# Mutating a nanobody against an acidic, partly hydrophobic helical surface

A surface that mixes hydrophobic side chains with carboxylates makes conflicting demands on a binder, which must cover the nonpolar patches without stripping water from acidic groups and leaving them unpaired. The target, a carrier domain-containing protein from Actinomycetes, presented such a site on its helices and adjoining loops. All structures and binding outcomes described here were computed, and none was measured.

Target sequence: MTRETVILRLIYEAIDVVNEGLPPGATLEKAPELALFGAEGRLDSLGLVELLAETELRLQDEFSVSVSLVDDKALSQRNSPFRSVASLANYAAEVLGSELPGRGAGE

Starting nanobody: EVQLVESGGGLVQAGESLRLSCAASGSIFGYHLLGWYRQPPGKQREGVAAIFGDGRTYYAESVKGRFAISKANAKNTVYLQMNSLRPEDTAVYYCKVLFKLGSYWGQGTQVTVSS

In silico complex, binder last:
Amino acid sequence: MTRETVILRLIYEAIDVVNEGLPPGATLEKAPELALFGAEGRLDSLGLVELLAETELRLQDEFSVSVSLVDDKALSQRNSPFRSVASLANYAAEVLGSELPGRGAGE
Amino acid sequence: EVQLVESGGGLVQAGESLRLSCAASGSIFGYHLLGWYRQPPGKQREGVAAIFGDGRTYYAESVKGRFAISKANAKNTVYLQMNSLRPEDTAVYYCKVLFKLGSYWGQGTQVTVSS
């Protein structure tokens, strides 16, 4: 199982938790193309923060590292990494790469 | 099972203040995020404010500058100070906590703001 596949599964698990708090018919789909935040996204800023927090916990448990996805700089970017599930997954992989053993070997 | 108990709701006049409390079982140092949500009559539930375990806070635009979220670690309690209340703030207010092994909702407290 690739790191990318694991990250996507953890995001989908976080979506399940967020969906428990949403009314019927307002739930988020589990798809890489799902728009999360921004003009076409279903989440407001607090909904996004909740999803990111749920994802952080799962990443920390799965990979035994301390990571933070909630970053004021990233949240305010025009090309935010949080526009879709796919962009969130790519961002999470980047953050994990900076925290795991073997990062920065440059070879 | 984690229990959350909201309190501090009630009937107030427009322009007045209320302080909501959310008491959680166990230490709030174990919480990653605690959020306040509200459901106005006939509307969908919406996020109001959130506080991380590290103290960072976030607010919905509609309450920015009027509401303040804070925590009292010694009391294992998170507060929502609501100032300059308006009739449109009328709702059932819920707290939600993200704990390492799950997330939990309180049962809600009614806030009614009359003119």

Residues are numbered sequentially along each chain, not by an antibody scheme, and all mutations were in the binder. Each mutant was compared with its parent, the best design at that point.

In the starting model, the binder's CDR1 lay against target A53, E56 and L57, while CDR2 covered target V49, A53, V70 and L75. CDR3 ran along the target helix from E50 to D61, and framework residues Y37 and Q44 met target E50 and P23, respectively.

## CDR2 between the target helix and loop

The first mutant combined F52Y and D54Y in CDR2, and predicted binding was improved. F52 had rested against target V49, A53 and V70. Tyrosine kept the latter two contacts, lay against target E56 and formed hydrogen bonds with target E56 and S68. Position 54 made no lasting contact before or after. The added hydroxyl at 52 was therefore the likelier cause, although it was not tested alone. Both mutations were carried forward.

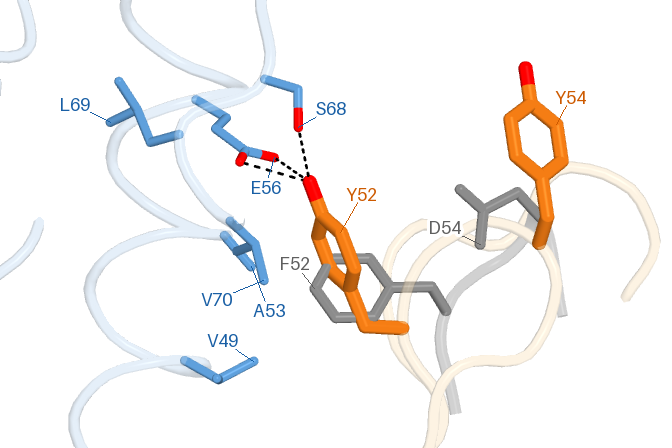
F52Y and D54Y, with old side chains in gray, new ones in orange and target residues, including A53, E56, S68 and V70, in blue. Throughout, dashed lines are the polar contacts of just the one model drawn; the description keeps to bonds found in a majority of the models.

Y52V with K100L in CDR3 weakened predicted binding. Valine touched target V49 and V70 but offered no hydrogen bond to E56 or S68, and binder H32 lost its packing against target A53. L100 met target L57 and D61, where lysine had only grazed L57, but this apparently did not compensate.

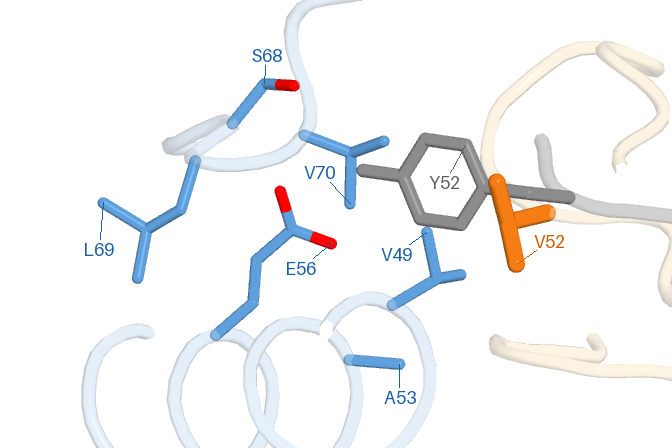
Y52V beside target V49, A53, E56 and V70.

The CDR2 pair R56K and Y58F was predicted to be beneficial. Binder R56 had donated a hydrogen bond to the backbone of target V70, whereas lysine lay against that residue and formed a salt bridge with target D72. F58 retained the tyrosine's contacts with target V49, V70 and L75, a nonpolar patch with little apparent need for a hydroxyl. Both mutations entered the parent.

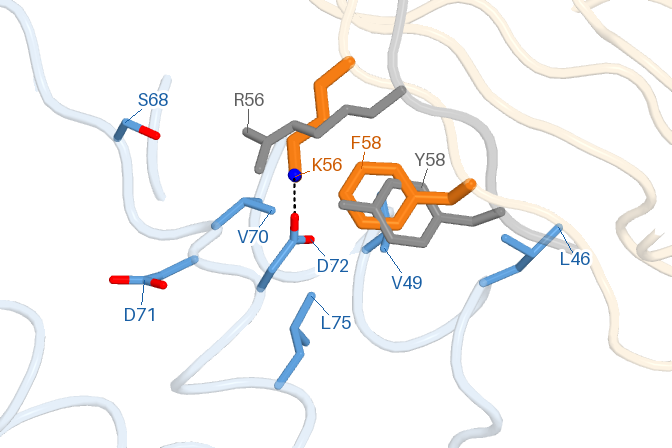
R56K and Y58F with target V49, V70, D72 and L75.

With Y52K and Y54H, predicted binding was reduced. K52 formed a salt bridge with target E56 but gave up the ring's packing against target A53, E56 and V70. H54 lost the tyrosine's faint contacts with target S68 and V70, and binder K56 also came away from V70. Charge pairing seemed a poor exchange for this coverage.

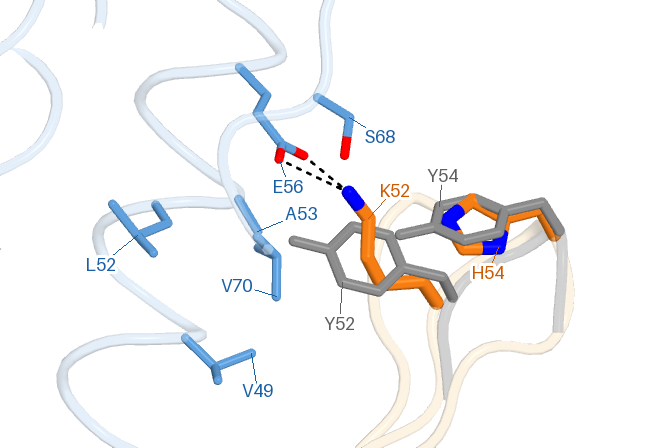
Y52K and Y54H near target A53, E56, S68 and V70.

## The three CDRs along the target helix

A mutant carrying H32Y in CDR1, Y52F and K100Y had much weaker predicted binding. Binder H32 had formed hydrogen bonds with the target's A53 backbone and E56 side chain, while Y32 kept only packing against target A53 and L57. F52 also lost its hydrogen bond to target E56, and binder L33 lost contact with target A53. Y100 settled against target L57. Removing both partners of the target's E56 carboxylate plausibly explained much of the decline.

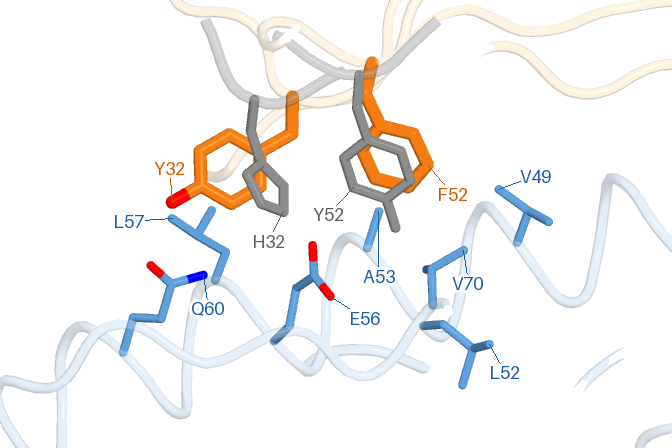
H32Y and Y52F around target A53, E56, L57 and V70.

Y31F, A50V and G102N, one in each CDR, together strengthened predicted binding. Binder V50 reached target L46, adding a hydrophobic contact that the shorter alanine had not sustained. Positions 31 and 102 made no persistent contact in either form. Elsewhere, binder Y37 gained packing against target E50, and binder L101 against target D61, while binder L33 left target V49 and binder K96 lost its salt bridge to target E50. All three mutations were retained, with their separate contributions unresolved.

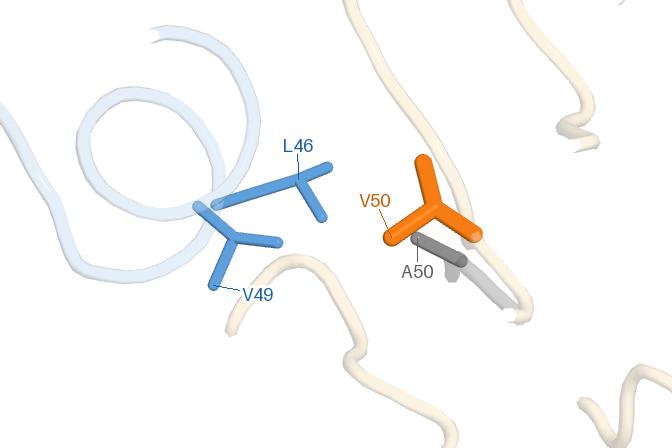
A50V next to target L46 and V49.

Predicted binding fell sharply with F58K and Y59I in CDR2. Lysine lay along target S45, L46 and V49, abandoning the phenyl ring's contacts with target V70 and L75. I59 lost a light contact with target S45 and L46. Binder Y52 also disengaged from target A53 and E56, although binder K96 regained its salt bridge. Placing a charge at the hydrophobic patch may have unsettled CDR2 as a whole.

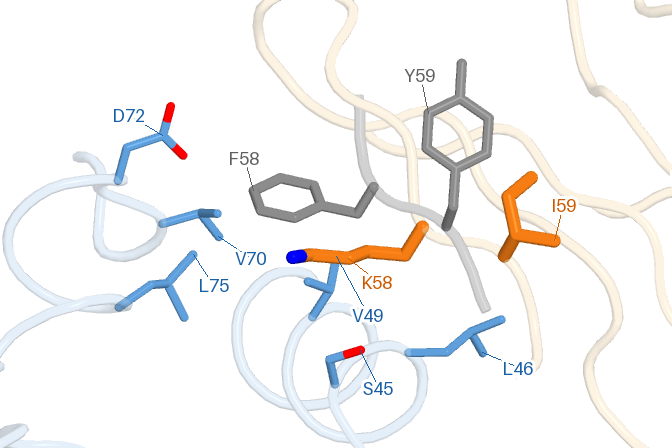
F58K and Y59I with target S45, L46, V49, V70 and L75.

K56H with L98H in CDR3 was predicted to be strongly deleterious. Histidine, shorter than lysine and mostly uncharged, reduced the salt bridge with target D72 to a marginal contact. Binder L98 had covered target A53, E54 and L57, whereas H98 lay against target E50 and E54 and hydrogen-bonded to the latter. Binder H32 lost its bond to the target backbone. New contacts from binder L33 to target E50 and from binder Y52 to target S68 evidently did not offset these losses.

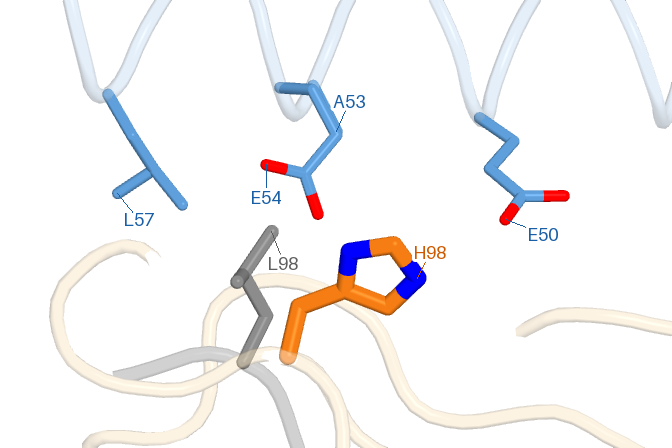
L98H among target E50, A53, E54 and L57.

## The surface around target V49, A53 and V70

Y52M and Y54I reduced predicted binding. Methionine preserved the nonpolar contacts with target A53 and V70 but lost both packing and hydrogen bonding with target E56. I54 no longer brushed target S68 and V70. This suggested that hydrophobic bulk supplied only part of what tyrosine offered at position 52.

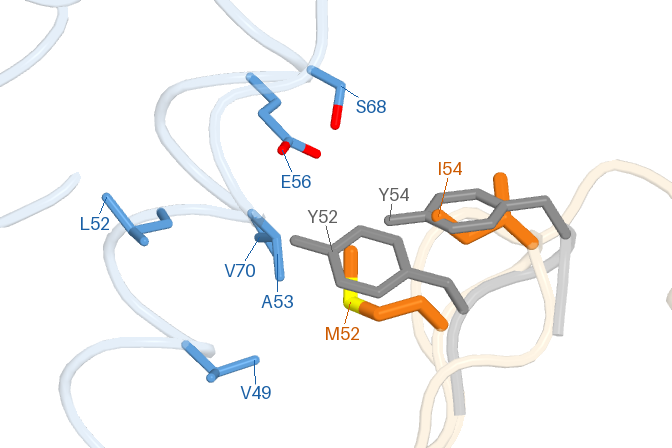
Y52M and Y54I beside target A53, E56, S68 and V70.

Combining L33I in CDR1, Y52K and L101W in CDR3 made predicted binding far weaker. In the parent, L33 touched target A53, Y52 spanned target A53, E56 and V70, and L101 lay across target L57, R58 and D61. The mutant could not be placed reliably on the target, so no new contacts were available to explain the result.

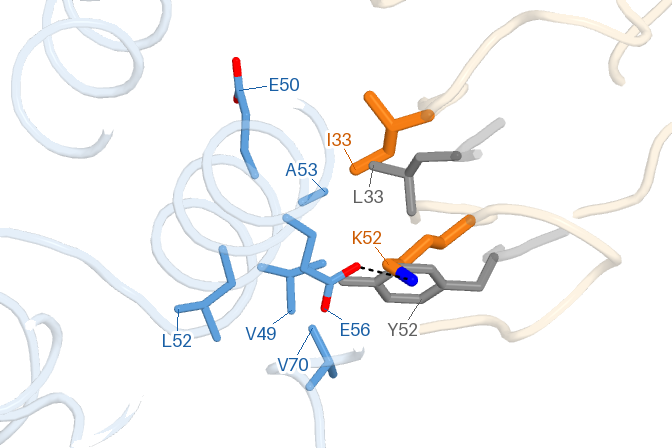
L33I and Y52K with target V49, E50, A53, E56 and V70.

The reversions V50A and F58Y were predicted to be deleterious. Alanine only grazed target L46. Y58 kept the ring's hydrophobic contacts and added a hydrogen bond to target D72, and binder K96 again paired with target E50. The additional polar contacts may have been worth less than the valine's packing, since forming them requires polar groups to shed water.

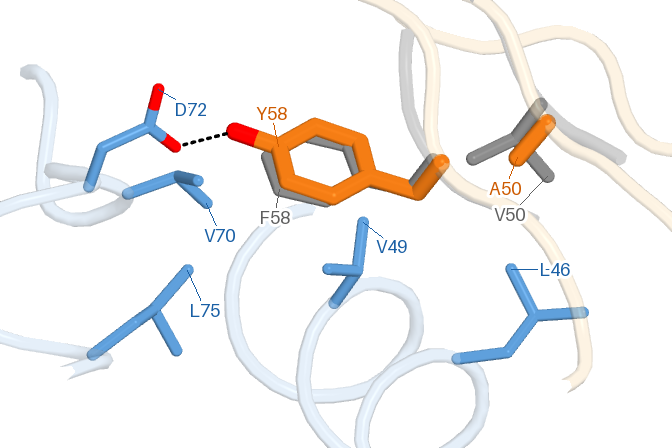
V50A and F58Y near target L46, V49, V70, D72 and L75.

For H32F with F58M, predicted binding was greatly reduced. Phenylalanine cannot reproduce the histidine's hydrogen bonds to target A53 and E56, and methionine lacks the flat ring that had covered target V49, V70 and L75. These remained chemical inferences, because the model gave no dependable arrangement of the complex.

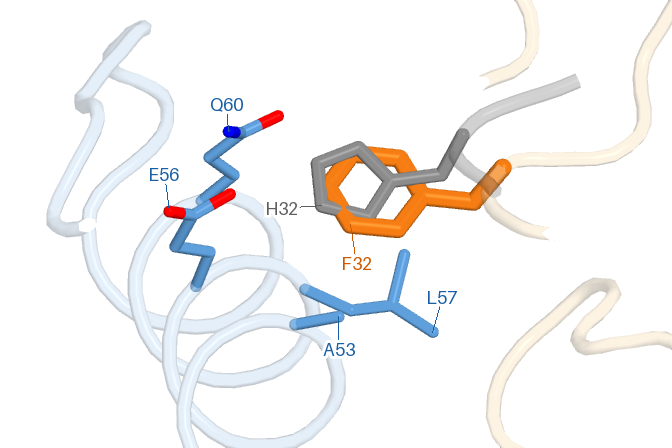
H32F with target A53, E56, L57 and Q60.

Y52L and F58V also caused a large loss in predicted binding. L52 contacted target V49 and V70 but not A53 or E56, and V58 met target S45, L46 and V49 while leaving V70 and L75. Binder Y54 formed hydrogen bonds to target E56 and S68, yet these did not appear to make up for replacing both rings with smaller aliphatic groups.

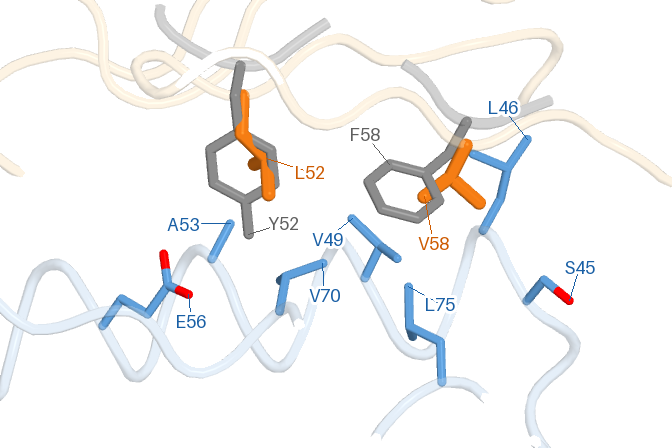
Y52L and F58V against target L46, V49, E56, V70 and L75.

The triple mutant L33F, Y52V and Y54R was predicted to bind much more weakly. V52 again lacked the contacts with target A53 and E56, and R54 found no stable partner. F33 touched target E50 as well as A53, while binder H32 lost its contacts with target A53 and binder Y37 its packing against target E50, possibly through crowding by the new ring. The salt bridge from binder K96 returned without rescuing the mutant.

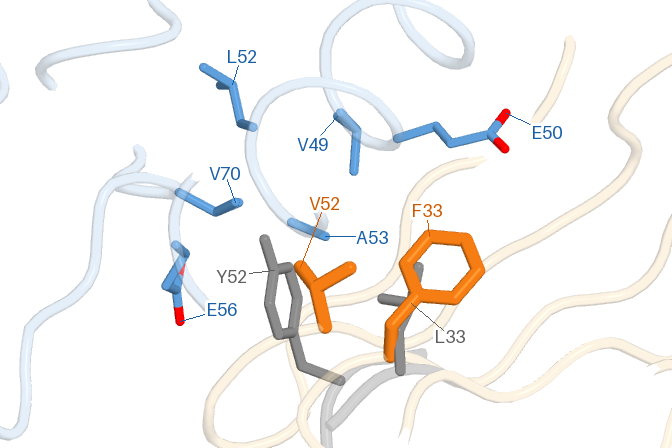
L33F and Y52V near target V49, E50, A53, E56 and V70.

## The carboxylates facing CDR3 and CDR2

L34M in CDR1 and S103N in CDR3 improved predicted binding. Serine had only skimmed target E54, whereas the longer asparagine, whose amide can donate to a carboxylate, formed a hydrogen bond with it. Position 34 had no consistent target contact as either residue, though an indirect effect could not be excluded. This mutant became the parent.

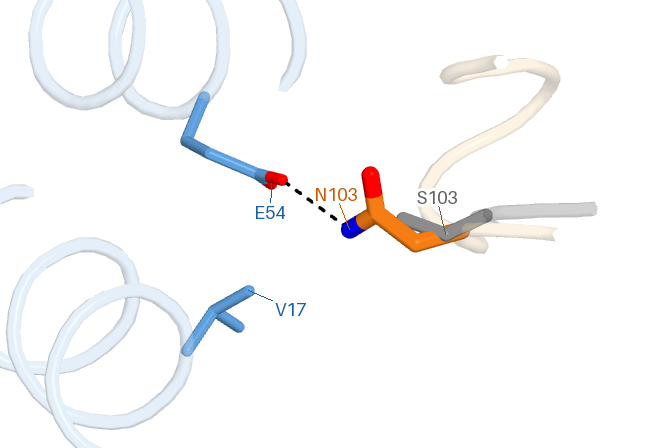
S103N with target V17 and E54.

Predicted binding was weaker with Y59L and L98F. Position 59 stayed in marginal contact with target S45 and L46. F98, like histidine before it, lay against target E50 and E54 and lost A53 and L57. Leucine's branched shape probably fitted this part of the helix better than either ring.

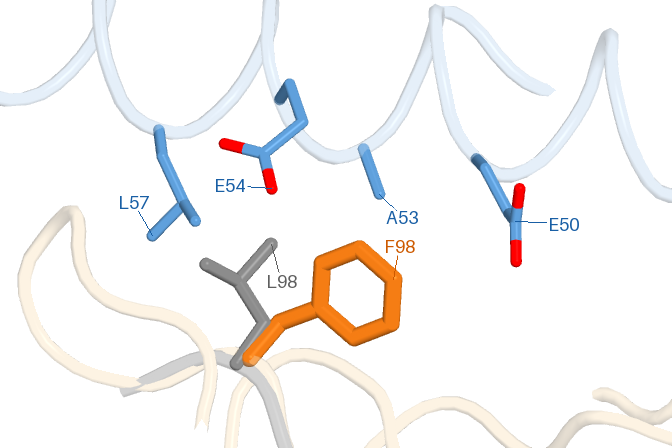
L98F beside target E50, A53, E54 and L57.

Y52R, K56R and F58Y together reduced predicted binding. Binder R52 and R56 formed salt bridges with target E56 and D72, respectively, but neither kept its predecessor's packing. Y58 lost target L75, while binder L33 gained contact with target E50. As with lysine at position 52, complementary charge seemed insufficient when close packing was lost.

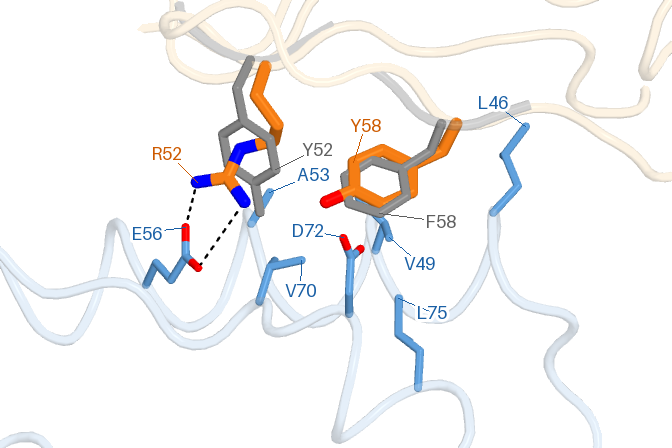
Y52R and F58Y with target V49, E56, V70, D72 and L75.

## The complete interface

The best design was the parent established by L34M and S103N. Relative to the start it carried Y31F, L34M, A50V, F52Y, D54Y, R56K, Y58F, G102N and S103N. Its predicted binding was far stronger, and its interface was modelled with confidence.

Final sequence: EVQLVESGGGLVQAGESLRLSCAASGSIFGFHLMGWYRQPPGKQREGVAVIYGYGKTFYAESVKGRFAISKANAKNTVYLQMNSLRPEDTAVYYCKVLFKLNNYWGQGTQVTVSS

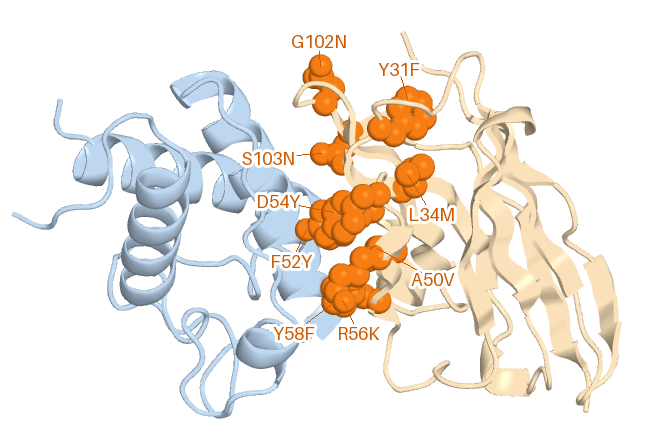
The final complex, with the target in pale blue, the binder in pale orange and side chains that differ from the start as orange spheres.

Because mutations always came in groups, preferences at single positions remained inferences. At the center of the site, the predictions favored rings that both pack and donate hydrogen bonds: binder H32 and Y52, which shared target A53 and E56. Around them they favored fitted hydrophobic residues, namely valine at 50 for target L46, phenylalanine at 58 for target V49, V70 and L75, and leucine at 98 for target A53 and L57. Binder L33 and L101 extended this coverage.

For the other carboxylates, the favored design offered lysine at 56 to target D72, asparagine at 103 to target E54, and Y37 and K96 to target E50, although the K96 salt bridge was a poor guide to outcome. The predictions disfavored mutants that replaced H32 or Y52, put a charged or aliphatic residue at 58, or placed a ring at 98. Overall, they favored adding polar partners for the target's acidic residues where the surrounding hydrophobic packing was preserved.